# Mutations in a minibinder for NrdR

Our target was the transcriptional repressor NrdR from Leifsonia xyli subsp. xyli.

Target sequence: MFCPFCRHPDSRVIDSRTSDDGLSIRRRRQCPECGRRFSTTETASLSVIKRSGVVEPFSREKIVLGVRKACQGRPVTDSDLAVLAQKVEETIRSTGASQIEANDIGLAILPELRELDEVAYLRFASVYQAFDSLEDFESAIQQLRVEHRGEPADVQV

Starting binder: GLLRVMNRILDAVIRLMRTSDEEERRALRREIRILLRRIREIIRRFGFPYYWGGDNDEARDEFWKQ

Predicted structure:
């Protein structure tokens, strides 16, 4: 890795620490040429292929932003959304893939959002899965009732 | 707005699942059909608004304003 100060092509690792979530490693490095120290963060490569074919890095923040719209007016905190985004990342990375389709992110969000808030889940699912019939909504609501003892109380505005 | 339409659909679907009155069921099915047509038109015009899969951030924002 190039030194950011003198562009020497190598550096010595003098300290390494794993992040609290276990998904990244912070390293303290020292350049053998200029002697300056700097920090780097190492994360397993994960890229998202959007529908257009554009490739961009995976981002928890984009998951939070996308889901927050479906949660408008619901009793869902920013902490809840951060936890959801972390769980989604863990699920995706557990596959070992370095690239994923954007559609696979939505699929991973659905079960986490369903557990968090059923109304937000239905809002998200109706758009994400392009519900175009009554049967789509009936199936989603009936599945929620079966999985949650058949109670519809959480499906309200 | 779009969230209001979604809430009306969810409410109508829940009522439909609870009633056995055929007149009420037909009315609810008609309402749901109309509201779904509106959502499909918004999707057709602005695309799917999920942030990580959308191709156009502006269209995504406009989608939620509808």
């Amino acid at each position: 890795m190039f030194c950011p100060f003198c562009r020497h092509p190598d550096s010595r690792v003098i300290d390494s620490r794993t992040s609290d979530d276990g998904l990244s490693i912070r390293r303290r490095r020292q350049c053998p040429e200029c002697g300056r120290r700097f920090s780097t963060t190492e994360t397993a490569s994960l890229s998202v292929i959007k529908r257009s074919g554009v490739v961009e890095p995976f981002s928890r923040e984009k998951i939070v932003l996308g889901v927050r719209k479906a949660c408008q007016g619901r009793p869902v905190t920013d902490s809840d959304l951060a936890v959801l985004a972390q769980k989604v990342e863990e699920t995706i990375r557990s596959t070992g893939a370095s690239q994923i389709e954007a559609n696979d992110i939505g699929l991973a969000i659905l079960p986490e959002l369903r557990e968090l808030d059923e109304v937000a889940y239905l809002r998200f699912a109706s758009v994400y899965q392009a519900f175009d019939s009554l049967e789509d909504f009936e199936s989603a609501i009936q599945q929620l009732r079966v999985e949650h003892r058949g109670e519809p109380a959480d499906v309200q505005v | 707005g779009l969230l209001r339409v979604m809430n009306r659909i969810l409410d109508a679907v829940i009522r439909l699942m609870r009633t056995s009155d055929e007149e009420e069921r037909r009315a609810l099915r008609r309402e749901i059909r109309i509201l779904l047509r509106r959502i499909r038109e918004i999707i057709r015009r602005f695309g799917f608004p999920y942030y990580w899969g959308g191709d156009n951030d502006e269209a995504r924002d406009e989608f939620w304003k509808q």

All the structures and binding outcomes here were estimated computationally, and none was measured.

## M17W/W52F

We began with M17W in the binder's first helix and W52F in its loop, a pair predicted to be affinity-neutral. Neither this design nor the starting binder could be placed reliably on the target, so contacts offered no explanation. The start remained the parent sequence, the best so far, on which the next design was built.

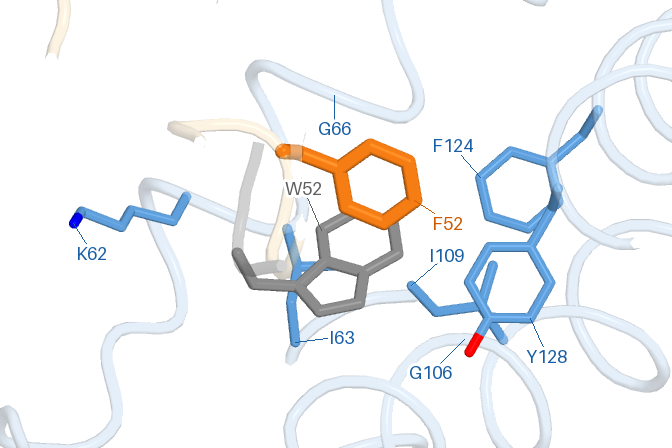
The W52F site, with the old side chain in gray, the new one in orange, and target residues including K62, I109 and F124 in blue. Dashes in these pictures mark polar contacts in a single prediction; the text counts only contacts that most of the models share.

## R40N

Given R40N, the model expected unaltered binding. The mutation removed a positive charge from the binder's second helix, but the placement stayed uncertain, and we kept the parent sequence.

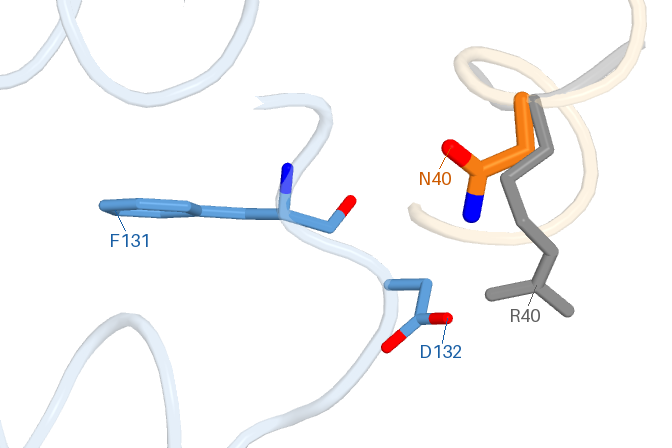
R40N, shown with target residues F131 and D132.

## I39K

Against the parent sequence, I39K was predicted to bind better. With isoleucine at this second-helix position, there had been no trustworthy pose. With lysine there was one, in which binder K39 hydrogen-bonded to the backbone of target F131. Lysine's long side chain ends in a hydrogen-bond donor, which isoleucine's lacks, and that may have helped locate the helix. We carried I39K forward.

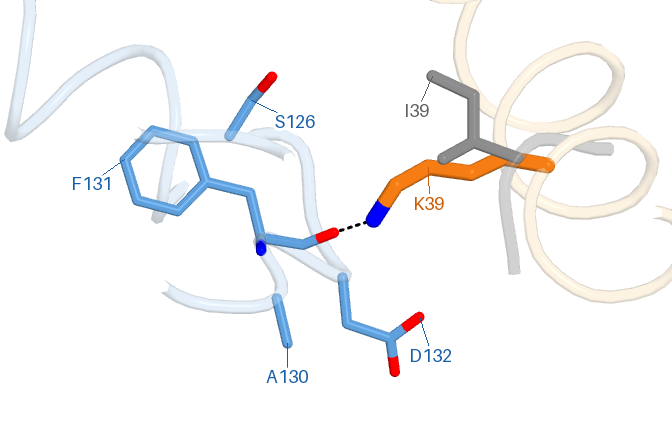
I39K, shown with target residues S126, A130, F131 and D132.

## L36H/Y51W

L36H/Y51W in the binder was expected to lower affinity for the target. In the parent sequence, L36 on the second helix lay against target D132 and S133, while Y51 in the loop grazed target R51, A102 and Y128. With both replaced, the reliable pose disappeared. A polar histidine may have fitted poorly where leucine had been, but this design could not separate the two mutations. We kept neither.

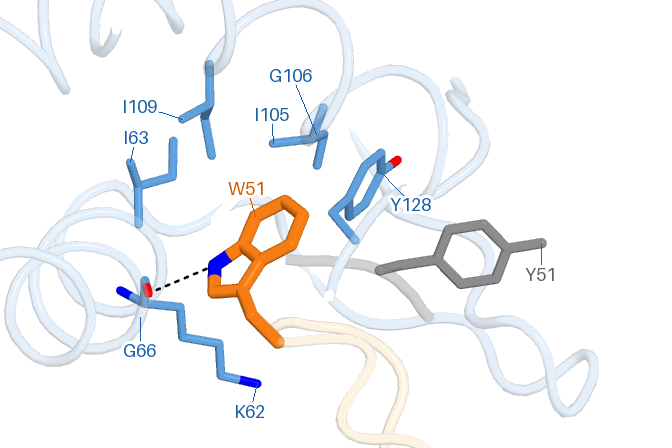
Y51W, with the old binder laid onto the new pose, among target residues including K62, I105 and Y128.

## R40K

The R40K variant showed unchanged binding in the prediction. Binder R40 had formed a salt bridge with target D132, whereas lysine simply rested against that residue. Elsewhere, binder K39 gained a hydrogen bond to the backbone of target S126, and binder M6 traded target F137 for V127. Perhaps the changes balanced, or perhaps the bridge was worth little. Arginine stayed.

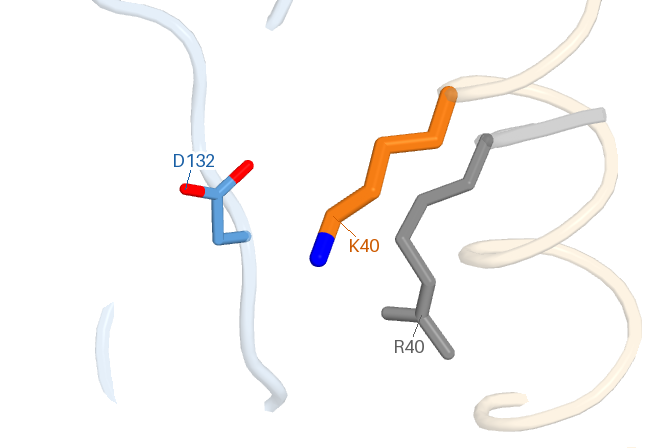
R40K, shown with target D132.

## Y50E

With Y50E, the modelled complex held together about as before. The binder's loop tyrosine had leaned on target R51. Glutamate touched target K50 and R51 and hydrogen-bonded to the backbone of R51 and S52. Meanwhile, binder D55 lost contact with target K50, and binder M17 with target E138. The new hydrogen bonds brought no evident net benefit, and we left this mutation behind.

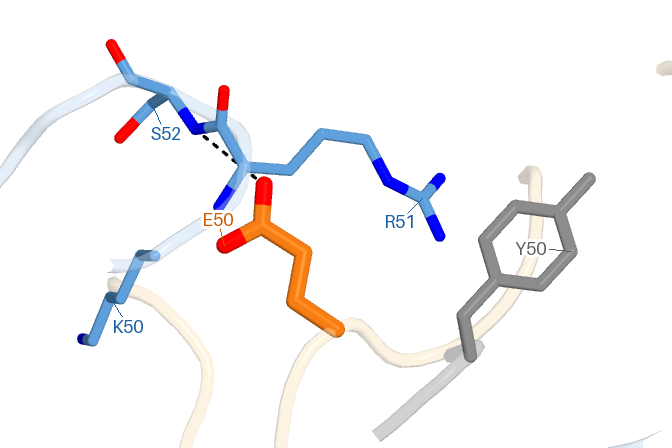
Y50E, with the old binder laid onto the new pose, beside target K50, R51 and S52.

## D11R/D57E

For the binder in complex with the target, D11R/D57E was computed to be affinity-enhancing. On the first helix, D11 had lacked a steady partner, but arginine reached the target's last residue, V157, lying against it and hydrogen-bonding to its backbone. On the third helix, D57 had formed a salt bridge with target K50, while glutamate only brushed target K62.

Elsewhere, binder K39 gained a hydrogen bond to the backbone of target S126, and binder R40 lost its bridge to target D132. Arginine's reach was a tempting explanation, but neither mutation was tested alone. Both entered the parent sequence.

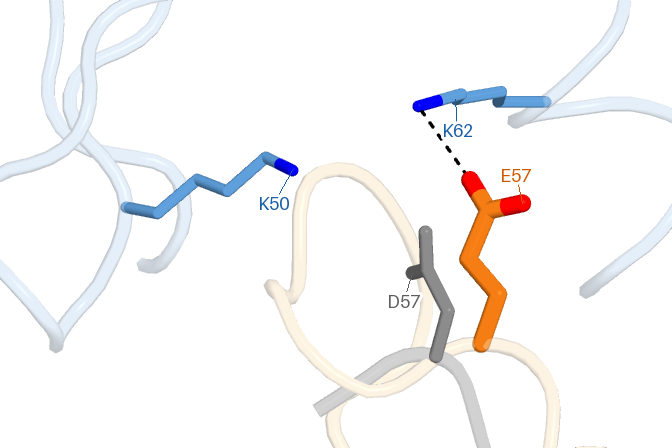
D57E, shown with target residues K50 and K62.

## Y50I/D55W

Given Y50I/D55W, both in the binder's loop, the model expected slightly diminished binding. Isoleucine settled against target R51, which tyrosine had only skimmed. But binder D55 had hydrogen-bonded to target S52, and tryptophan offered just a glancing contact with target K50. Losing that polar bond may have outweighed the added packing, although either mutation could have been responsible. We dropped both.

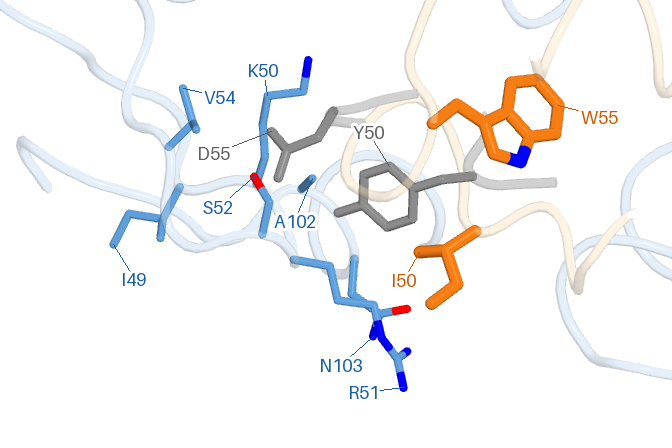
Y50I/D55W, shown with target residues including K50, R51 and S52.

## W52V

Compared with the parent sequence, W52V came out equivalent in predicted binding. The loop tryptophan had contacted target K62, I105 and I109, and valine instead met K62, I63, L65 and G66. A much smaller hydrophobic side chain found its own place, suggesting that the large ring was not essential. The parent sequence stood.

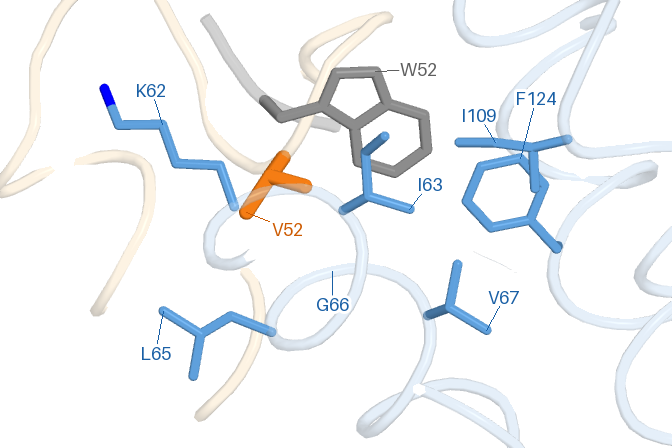
W52V, shown with target residues including K62, I63, L65 and G66.

## R18D

R18D in the binder was expected to raise affinity for the target. Here the charges told a simple story. R18, on the first helix, had sat close to another positive residue, target R145. Aspartate turned that likely repulsion into a salt bridge, and neighbouring binder M17 gained a contact with target Q142. Because this mutation came alone, charge complementarity was a reasonable inference. We carried R18D forward.

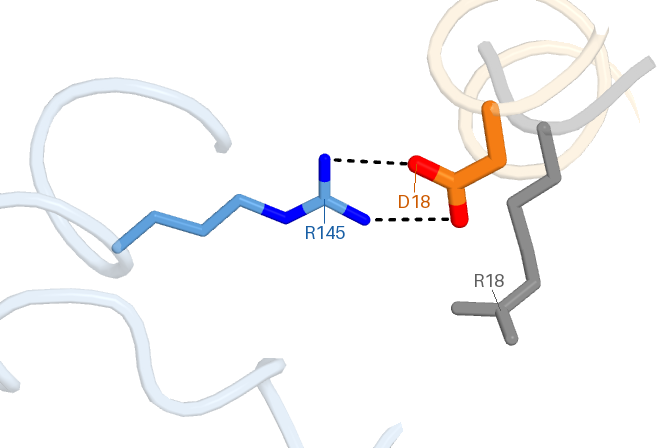
R18D, shown with target R145.

## N7V/I14Y

The N7V/I14Y variant showed about the same computed binding. On the binder's first helix, N7 had hydrogen-bonded to target R123 and rested on V157, and valine scarcely reached either. Binder I14 had contacted target V155, while tyrosine spread across L122, I141, V155 and V157. Broader packing may have offset the lost hydrogen bond, though the separate effects were unknown. Neither mutation was kept.

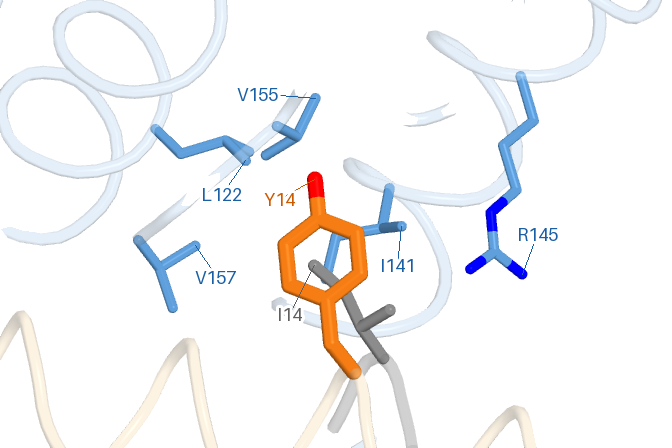
I14Y, shown with target residues L122, I141, R145, V155 and V157.

## R40A

With R40A, the complex was predicted to stay about as strong as before. By now, binder R40 again formed its salt bridge with target D132 in the parent sequence. Alanine made no lasting target contact, while binder N7 and L10 picked up contacts with target V155. Together with the lysine result, this suggested that the bridge was dispensable. With no gain, we retained R40.

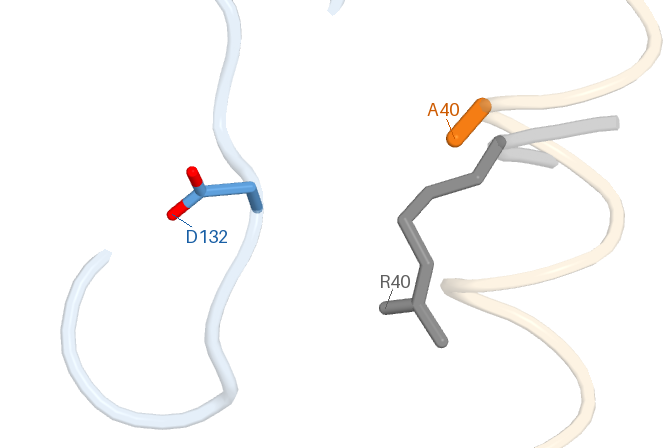
R40A, shown with target D132.

## G54D

In the modelled complex, G54D was an affinity-neutral change. The loop glycine had hardly touched target K50, whereas aspartate lay against target S52 and hydrogen-bonded to it. Binder Y50 and Y51 also gained hydrogen bonds, while binder L36 lost contact with target D132. The contacts did not explain why these additions brought no benefit. Glycine stayed.

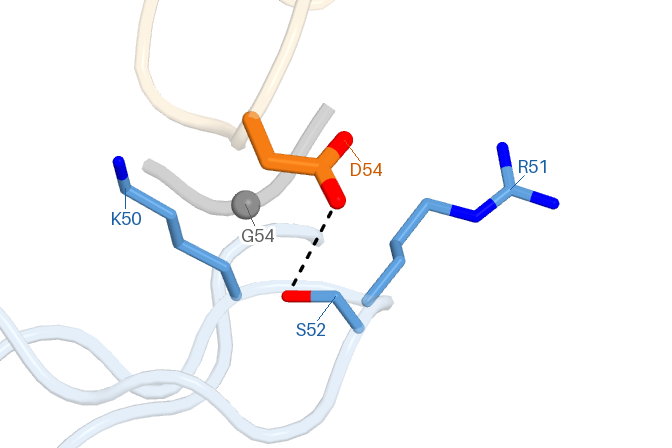
G54D, shown with target residues K50, R51 and S52.

## Y51W

Given Y51W alone, the model expected essentially unaltered binding. Tyrosine had just grazed target Y128, but tryptophan covered a broad patch including target K62, I105, I109, F124 and Y128. At the same time, binder M6 and F48 lost their contacts with target V127, so packing may simply have been redistributed. This made L36H the likelier cause of the earlier pair's predicted loss, although the parent sequence had changed since then. We did not keep Y51W.

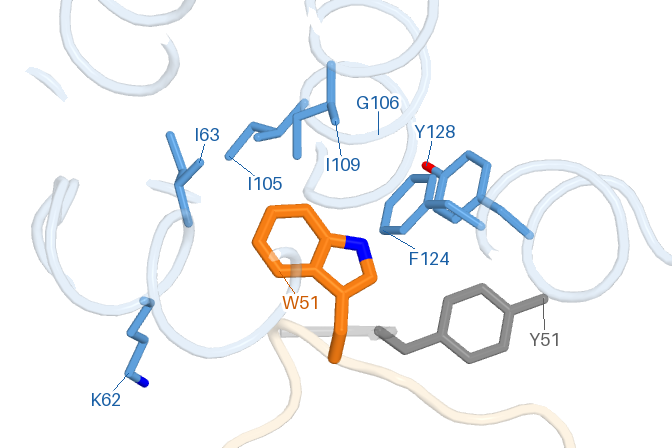
Y51W, shown with target residues including K62, I105, F124 and Y128.

## D11R/R18D/I39K/D57E

The best design overall combined D11R/R18D/I39K/D57E. It was predicted to bind far better than the start, with moderate confidence in the modelled interface.

Final binder: GLLRVMNRILRAVIRLMDTSDEEERRALRREIRILLRRKREIIRRFGFPYYWGGDNEEARDEFWKQ

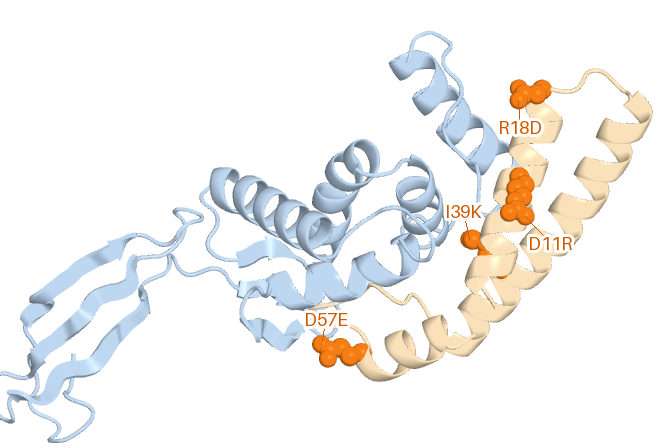
The whole final complex, with the target in pale blue, the binder in pale orange, and side chains that differ from the start as orange spheres.

So what did NrdR want from a binder? The predictions favored a hydrophobic helical face, with binder I9, L10, V13, L16, M17, I32 and L36 covering the patch around target L134, F137 and I141. Binder M6, F48, P49, Y50 and F63 gathered around target V127.

Around that packing, they favored a lysine at binder position 39, donating hydrogen bonds to the target backbone at S126 and F131, and an acidic residue at 18, facing target R145. They also favored binder R11 and E57 as a pair, which in the final model bonded to the backbone of target V157 and formed a salt bridge with target K62, respectively.

Binder position 40 and loop positions 50, 51, 52 and 54 tolerated the single mutations tried, and extra contacts there brought no predicted gain. The predictions argued against a positive charge facing target R145, against isoleucine at binder position 39, and, more tentatively, against disturbing binder L36 or combining Y50I with D55W.